# Nanobody substitutions on an SRPBCC domain-containing protein

Our target is an SRPBCC domain-containing protein, and our binder is a nanobody, a single antibody domain. Here are the two sequences.

Target: MTVISTTPDREKLEMTVVAEFDASVDQVWQVWEDPRKLEKWWGPPTWPATFTTFEFTEGGKAEYHMTGPEGEKAPGYWRFEAIEENRRIRLLDGFATEDGSPNDQMPNMVMEMTLDEAGGKTKMTTVTKFNSLEELEQLLEMGMDEGMTLAMGQIDDLL

Starting binder: EVQLVESGGGLVQAGGSLGLSCSASGLTFKYRAMGWYRQAPGKQREFVARIDAFNRTLYADTVKGRFTISRDNAKNTVYLQMNSLKPEDTAVYYCSSDRMFTEEYWGQGTLVTVSS

The two are predicted to dock like this:
Amino acid sequence: MTVISTTPDREKLEMTVVAEFDASVDQVWQVWEDPRKLEKWWGPPTWPATFTTFEFTEGGKAEYHMTGPEGEKAPGYWRFEAIEENRRIRLLDGFATEDGSPNDQMPNMVMEMTLDEAGGKTKMTTVTKFNSLEELEQLLEMGMDEGMTLAMGQIDDLL
Amino acid sequence: EVQLVESGGGLVQAGGSLGLSCSASGLTFKYRAMGWYRQAPGKQREFVARIDAFNRTLYADTVKGRFTISRDNAKNTVYLQMNSLKPEDTAVYYCSSDRMFTEEYWGQGTLVTVSS
């Protein structure tokens, strides 16, 4: 099982997703750093992602959209705050307008991914920090946890 | 128990207008994406409009400019205002309550008939 836990913490305003892969840290890192691999898993199976901008460096940005089964577009953006090769990414995760710019009327979150090697496997821990309890509840009820679990379940096919 | 109940269907002349509503219970309405779909006889159900929890709207090309989706979170109700109706709009209209990536709950439908 790829995703082994998903844990909201309403006191810390966080959601933690832990996944484990029978792969090296380098292999798991590549599914984040290569936008052509990232596109194959970031969106759930019915909502594939397309990355139109991907500047994988501290201070860089990513612009993407997910395309739904009826042609729906869900645009989003990242801004990389920290990148420690093969170990950690911290990014601002947000909703975008149709032109790819940040939508200031929508919530944003900070996501921090870390990789740890143990026993020939790689553990990927993703912590999402929300700005308020209301936004945490809203995004979880919209299915953010389910979406992340479905998306991460596609990573094994890329390793 | 989640219940979605559509109302407002009926017979209308081509070029006319009709408003549909859908009352929701058993869910946290303000956090849900709500949608409208339609199914004409002998055809597959097709997407009409969606409004998400952040009030972003999406419309099928065939209805864009003529139909307006809206929501009232205080009343747990989603609306579809249909203007400039055509005989091709004749269908059973279904309300849905969706999570971000899946259609989860459906109403029983309300019939709209547009006569020429």

Residues are numbered sequentially along each chain, so the binder numbers are not a standard antibody scheme. Everything that follows, structures and binding outcomes alike, is computed; nothing here has been measured at the bench.

Now the site. The target offers helix residues including Q138, E141, M142, E146 and L150, strand residues including E72 and F95, and loop residues including P44, W47, E70, M106 and P107. So we have acidic side chains set among greasy ones. In the starting pose, the binder's R50 forms a salt bridge with target E72, and F54 sits against M106, P107, Q138 and M142. We begin with this design as the baseline.

## R32Y

The first variant carries one substitution in CDR1, R32Y. In the baseline, R32 packs against target E141 and forms a salt bridge with it.

R32Y appears detrimental to predicted binding. The model does not place the new tyrosine reliably, so we cannot read its contacts. A likely reason is charge: tyrosine is neutral and cannot replace arginine's salt bridge to an acid. The baseline stays as it was.

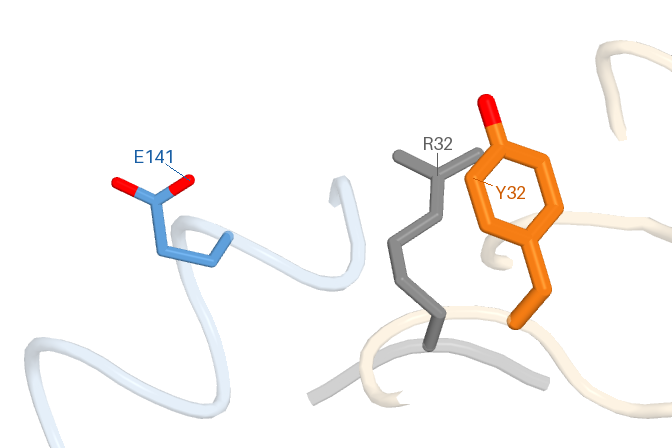
Close-up of R32Y, with the old side chain in gray, the new one in orange and target residue E141 in blue. Dashes in these pictures mark polar contacts in a single prediction; the text counts only contacts that most of the models share.

## F101G

Next, CDR3, with the substitution F101G. Baseline F101 rests against target P44, W47, M66 and G147.

Our model suggests that F101G hinders recognition of the target. The variant's pose is too uncertain to list new contacts. Glycine has no side chain, so the probable loss is the aromatic ring that covered this greasy patch. We keep F101.

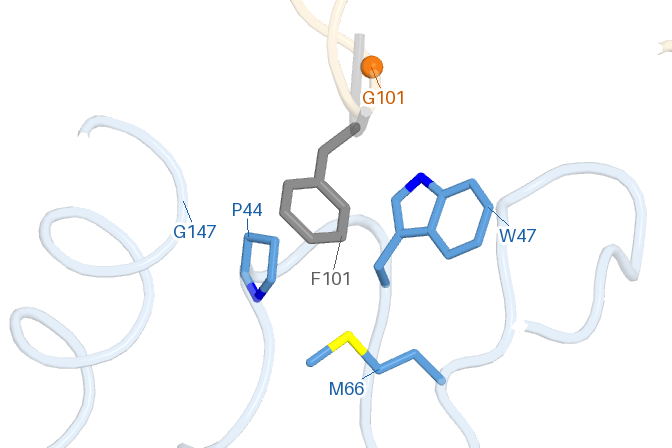
Close-up of F101G, with target residues P44, W47, M66 and G147.

## L58F, R99K and F101Y

Three substitutions arrive together: L58F in CDR2, and R99K and F101Y in CDR3. L58 touches target E72. R99 forms salt bridges with D145 and E146, and its side chain hydrogen-bonds to the backbone of L140. F101 has the contacts we just saw.

Predicted binding verdict for the trio in the binder: improved. F58 still packs on E72, K99 now lies against E141, M142 and G143, and Y101 keeps P44, W47 and G147 while adding G143. Nearby, F54 and R56 both reach F95. Each position keeps its broad character, aliphatic or aromatic at 58, positive at 99, aromatic at 101, which may be why the changes are tolerated, but we can't divide the credit. All three carry forward into the new baseline.

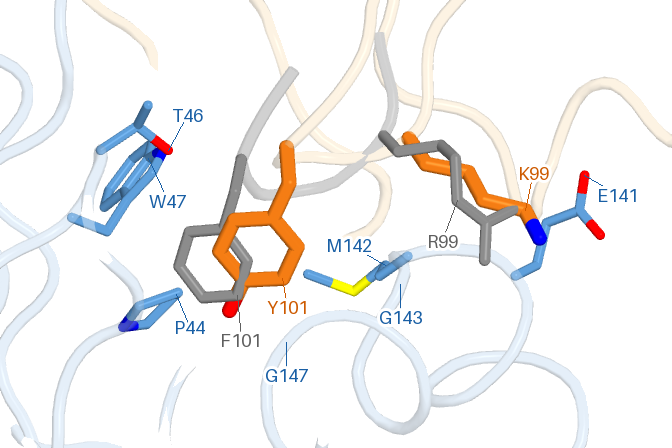
Close-up of F101Y and R99K, with target residues P44, T46, W47, E141, M142, G143 and G147.

## R32Y, R56E and M100L

R32Y returns, now with R56E in CDR2 and M100L in CDR3. In the baseline, R56 packs on target F95 and M106. M100 packs on W47, and its backbone hydrogen-bonds to W47 and M142.

Evaluated computationally, this binder is expected to bind far more weakly than the baseline. None of the three new residues is placed with confidence. Two positive charges vanish and a negative one appears on a binder facing an acidic site, which plausibly hurts. R32Y was already unfavorable alone; the shares of the other two remain unknown. Nothing carries forward.

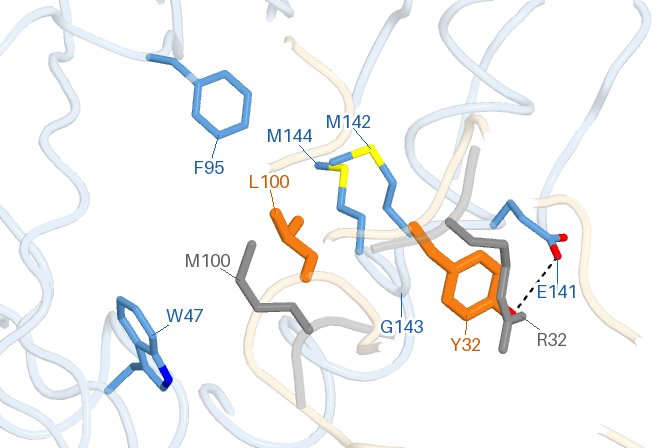
Close-up of M100L and R32Y, with target residues W47, F95, E141, M142, G143 and M144.

## Y31F, F54D and Y101F

This variant combines Y31F in CDR1, F54D in CDR2 and Y101F in CDR3. Y31 touches target E137, Q138 and E141. F54 is buried among F95, M106, P107, Q138, L139 and M142. Y101 covers P44, W47, G143 and G147.

Together, Y31F, F54D and Y101F appear strongly detrimental to predicted binding. The pose is again unreliable. One suspect is F54D, which would put a charged side chain where an aromatic one met mostly greasy neighbors, though no variant here isolates it. The baseline holds.

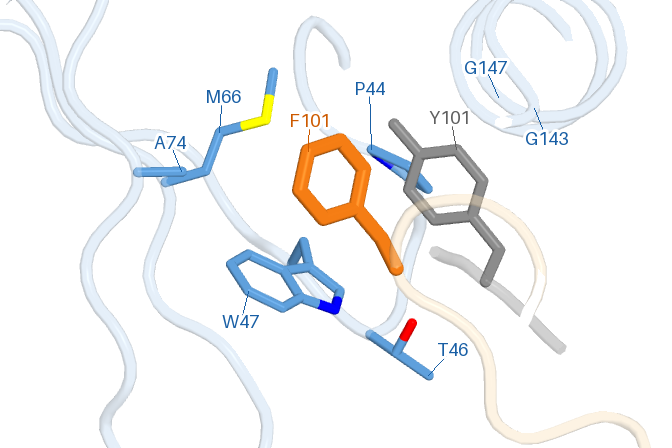
Close-up of Y101F, with target residues P44, T46, W47, M66, A74, G143 and G147.

## R56I, M100Y and T102H

Now R56I in CDR2, with M100Y and T102H in CDR3. R56 and M100 have the contacts described above, while T102 only grazes target E146.

Our model suggests that this combination severely hinders recognition of the target. We get no dependable placement for any of the new side chains. Isoleucine removes arginine's charge and much of its reach, which may contribute, but the three effects can't be separated. We return to the same baseline.

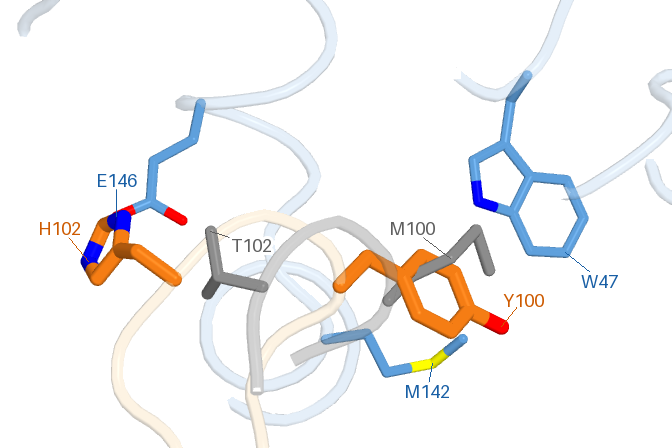
Close-up of M100Y and T102H, with target residues W47, M142 and E146.

## Y31S

A single substitution in CDR1: Y31S. Tyrosine here lies against target E137, Q138 and E141.

Predicted binding verdict for Y31S in the binder: improved. S31 now touches E141 and M142, and the binder's Y37 gains a hydrogen bond to E70. Some contacts go the other way: R56 leaves F95, K99 leaves M142 and M100 leaves W47. Perhaps a small polar residue simply fits this spot with less crowding. S31 joins the baseline.

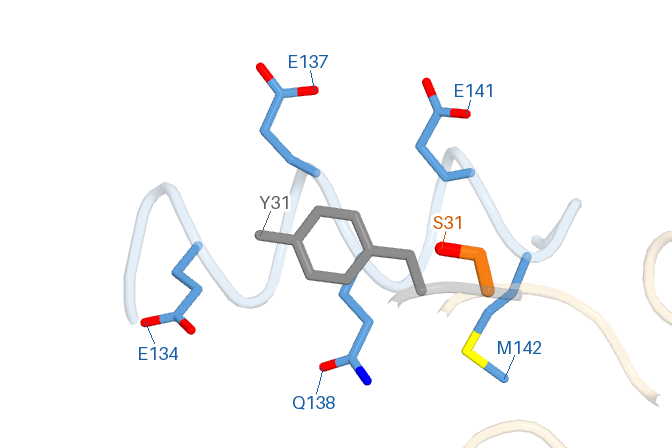
Close-up of Y31S, with target residues E134, E137, Q138, E141 and M142.

## S31Y, F54H and T102I

Here S31Y reverses the last change, alongside F54H in CDR2 and T102I in CDR3. S31 touches target E141 and M142; F54 packs on F95, M106, P107 and M142; T102 packs on E146 and hydrogen-bonds to it.

Evaluated in the model, this binder is predicted to bind far more weakly than the baseline. Its interface can't be read with confidence. The return of Y31 fits the previous comparison, and histidine is more polar than phenylalanine beside greasy neighbors, but the blame stays shared. None of the three is kept.

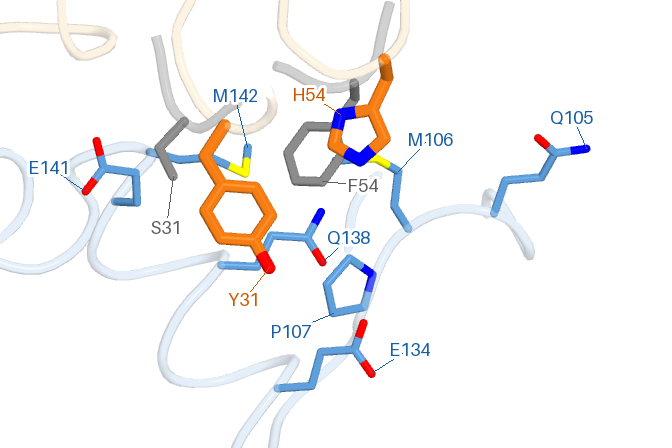
Close-up of F54H and S31Y, with target residues Q105, M106, P107, E134, Q138, E141 and M142.

## T102R

One CDR3 substitution, T102R. The threonine packs on target E146 and shares a hydrogen bond with it.

T102R appears inconsequential for predicted binding. R102 finds no lasting partner on the target, despite its charge being opposite to that of E146, while the backbone of Y101 gains a hydrogen bond to T46. The threonine's contacts may therefore be dispensable. The baseline keeps T102.

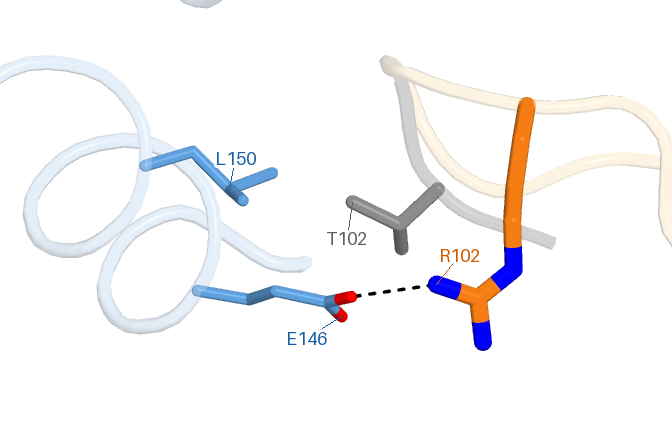
Close-up of T102R, with target residues E146 and L150.

## R56K

In CDR2 we swap one positive residue for another: R56K. R56 packs on target M106.

Our model suggests that R56K severely hinders recognition of the target. K56 makes only fleeting contact with K73, P75 and E98, Y37 loses its hydrogen bond to E70, and F54 leaves F95. Positive charge alone seems insufficient here; arginine's broader, flatter end group may cover M106 better. R56 stays.

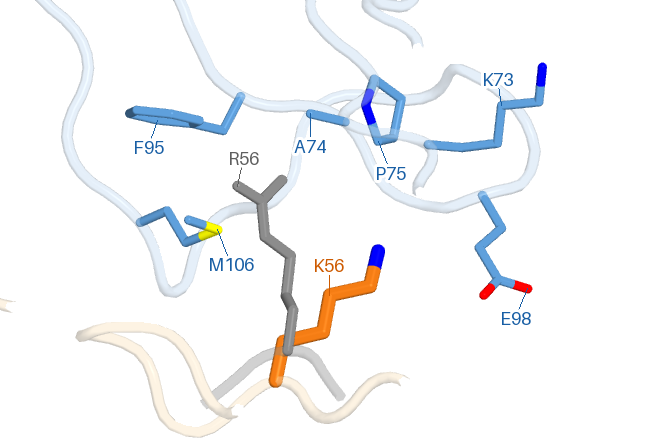
Close-up of R56K, with target residues K73, A74, P75, F95, E98 and M106.

## T102I

T102I, seen earlier in a trio, now stands alone. The threonine it replaces packs on and hydrogen-bonds to target E146.

Predicted binding verdict for T102I in the binder: improved. I102 packs on E146 and L150, and K99 regains M142. The hydrogen bond goes, but a greasy side chain now meets a greasy leucine, a likely gain. It also tells us that T102I by itself doesn't account for the earlier trio's poor result. I102 carries forward.

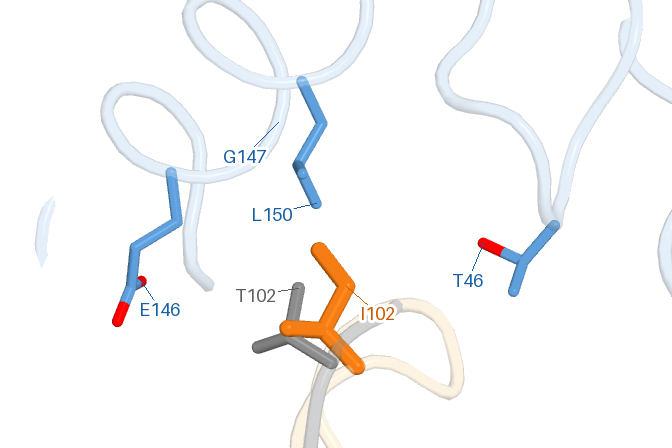
Close-up of T102I, with target residues T46, E146, G147 and L150.

## K99E

K99E reverses a charge in CDR3. K99 packs on target M142, G143 and E146, with a salt bridge to E146.

Evaluated by prediction, this binder is expected to bind far more weakly than the baseline. E99 keeps only M142. Y101 shifts from W47 toward G143, E146 and G147, S31 leaves M142, and I102 leaves L150. Negative charge beside the target's acids probably repels. K99 remains.

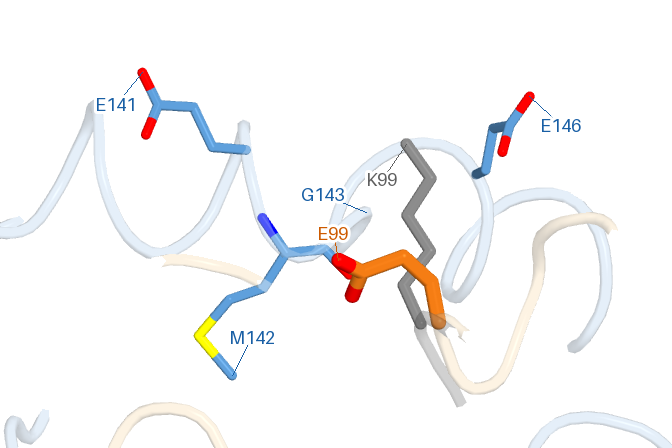
Close-up of K99E, with target residues E141, M142, G143 and E146.

## S31E, F54P and Y101I

This trio spans all three CDRs: S31E, F54P and Y101I. S31 touches target E141 and M142. F54 packs on F95, M106, P107, Q138 and M142. Y101 packs on T46, W47, P69 and E72, and hydrogen-bonds to E72.

Together, S31E, F54P and Y101I appear strongly detrimental to predicted binding. The new contacts can't be trusted. Isoleucine cannot make tyrosine's side-chain hydrogen bond, and two aromatic rings are gone, so a loss is unsurprising, though not assignable to one change. The baseline is untouched.

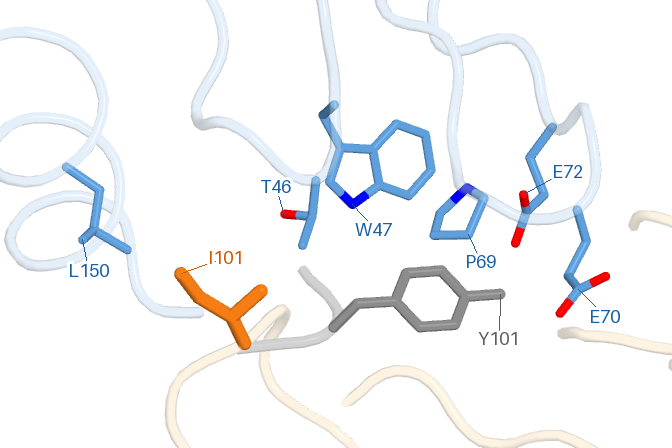
Close-up of Y101I, with the variant laid onto the earlier design's pose and target residues T46, W47, P69, E70, E72 and L150.

## F58I

F58I is a single CDR2 substitution. F58 packs on target E72.

Our model suggests that F58I greatly hinders recognition of the target. Yet I58 still packs on E72, so the contacts don't explain the size of the drop. Loss of the aromatic ring is the obvious chemical difference. F58 stays.

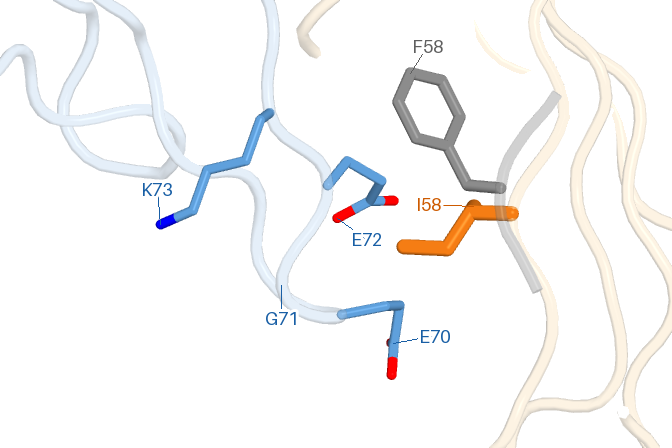
Close-up of F58I, with target residues E70, G71, E72 and K73.

## K99V

Back to position 99, this time with K99V. The lysine's partners are still target M142, G143 and E146, including the salt bridge to E146.

Predicted binding verdict for K99V in the binder: worsened. V99 keeps M142 but loses G143 and E146. Valine is uncharged, so the missing salt bridge is a reasonable explanation. We retain K99.

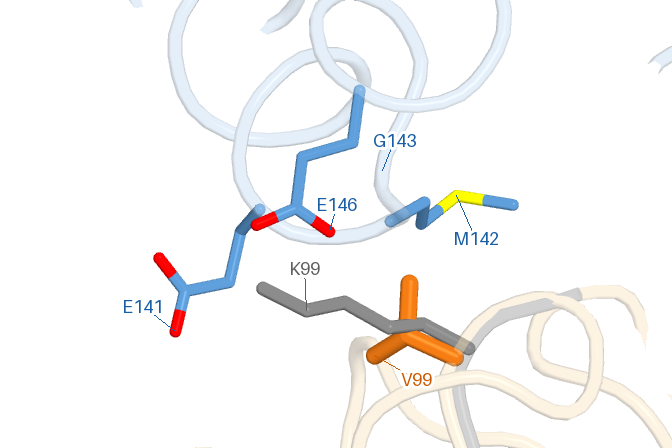
Close-up of K99V, with target residues E141, M142, G143 and E146.

## T28R, R56W and F58W

The last variant joins T28R in CDR1 to R56W and F58W in CDR2. T28 packs on and hydrogen-bonds to target E141, R56 packs on M106, and F58 packs on E72.

Evaluated computationally, this binder is predicted to bind more weakly than the baseline. On paper the contacts look healthy: R28 forms a salt bridge with E141, W56 keeps M106, and W58 keeps E72 while its side chain hydrogen-bonds to the backbone of K73. So the contacts don't explain the result, and we can't say which substitution costs most. None is adopted.

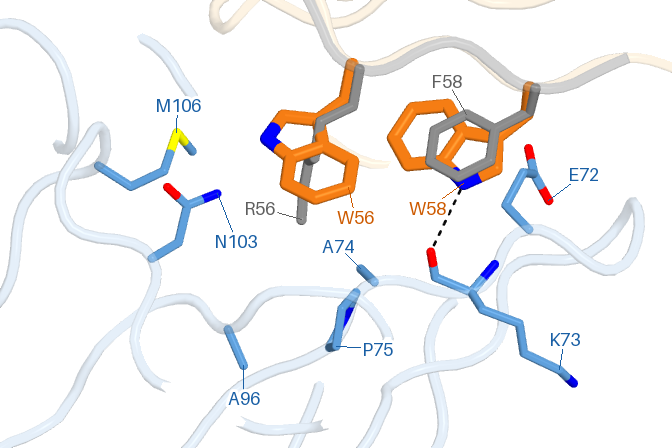
Close-up of R56W and F58W, with target residues E72, K73, A74, P75, A96, N103 and M106.

## The final design

The overall best is therefore the baseline carrying Y31S, L58F, R99K, F101Y and T102I. It is predicted to bind far better than the starting design, with moderate confidence in its modelled interface.

Final binder: EVQLVESGGGLVQAGGSLGLSCSASGLTFKSRAMGWYRQAPGKQREFVARIDAFNRTFYADTVKGRFTISRDNAKNTVYLQMNSLKPEDTAVYYCSSDKMYIEEYWGQGTLVTVSS

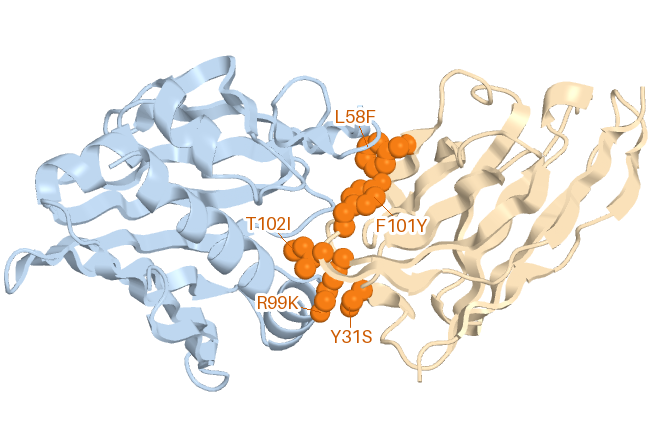
The whole final complex, with the target in pale blue, the binder in pale orange and the side chains that differ from the start as orange spheres.

## What this target wants from a binder

The predictions favor a binder that answers the target's acids with positive charge and its greasy surface with aromatic or aliphatic side chains.

At position 99, near E146, they favor a positive residue: neutral valine is worse and negative glutamate far worse. Position 32 favors arginine over tyrosine. R50, paired with E72, was never varied, so its importance is only inferred from the pose. Position 56 favors arginine specifically, since even lysine does badly.

Position 101 wants a side chain, with tyrosine the current choice; its advantage over phenylalanine was never isolated. Phenylalanine suits position 58, where isoleucine fares far worse. F54 fills a largely greasy site, and every variant replacing it is predicted to fail badly, but always in company, so that lesson is provisional. The same doubt covers M100 and T28.

Position 31 favors small serine over tyrosine, and position 102 favors isoleucine, which reaches L150. Above all, avoid placing negative charge opposite E141 and E146, and don't assume that a preserved contact means preserved binding: F58I keeps its contact and still falls far behind.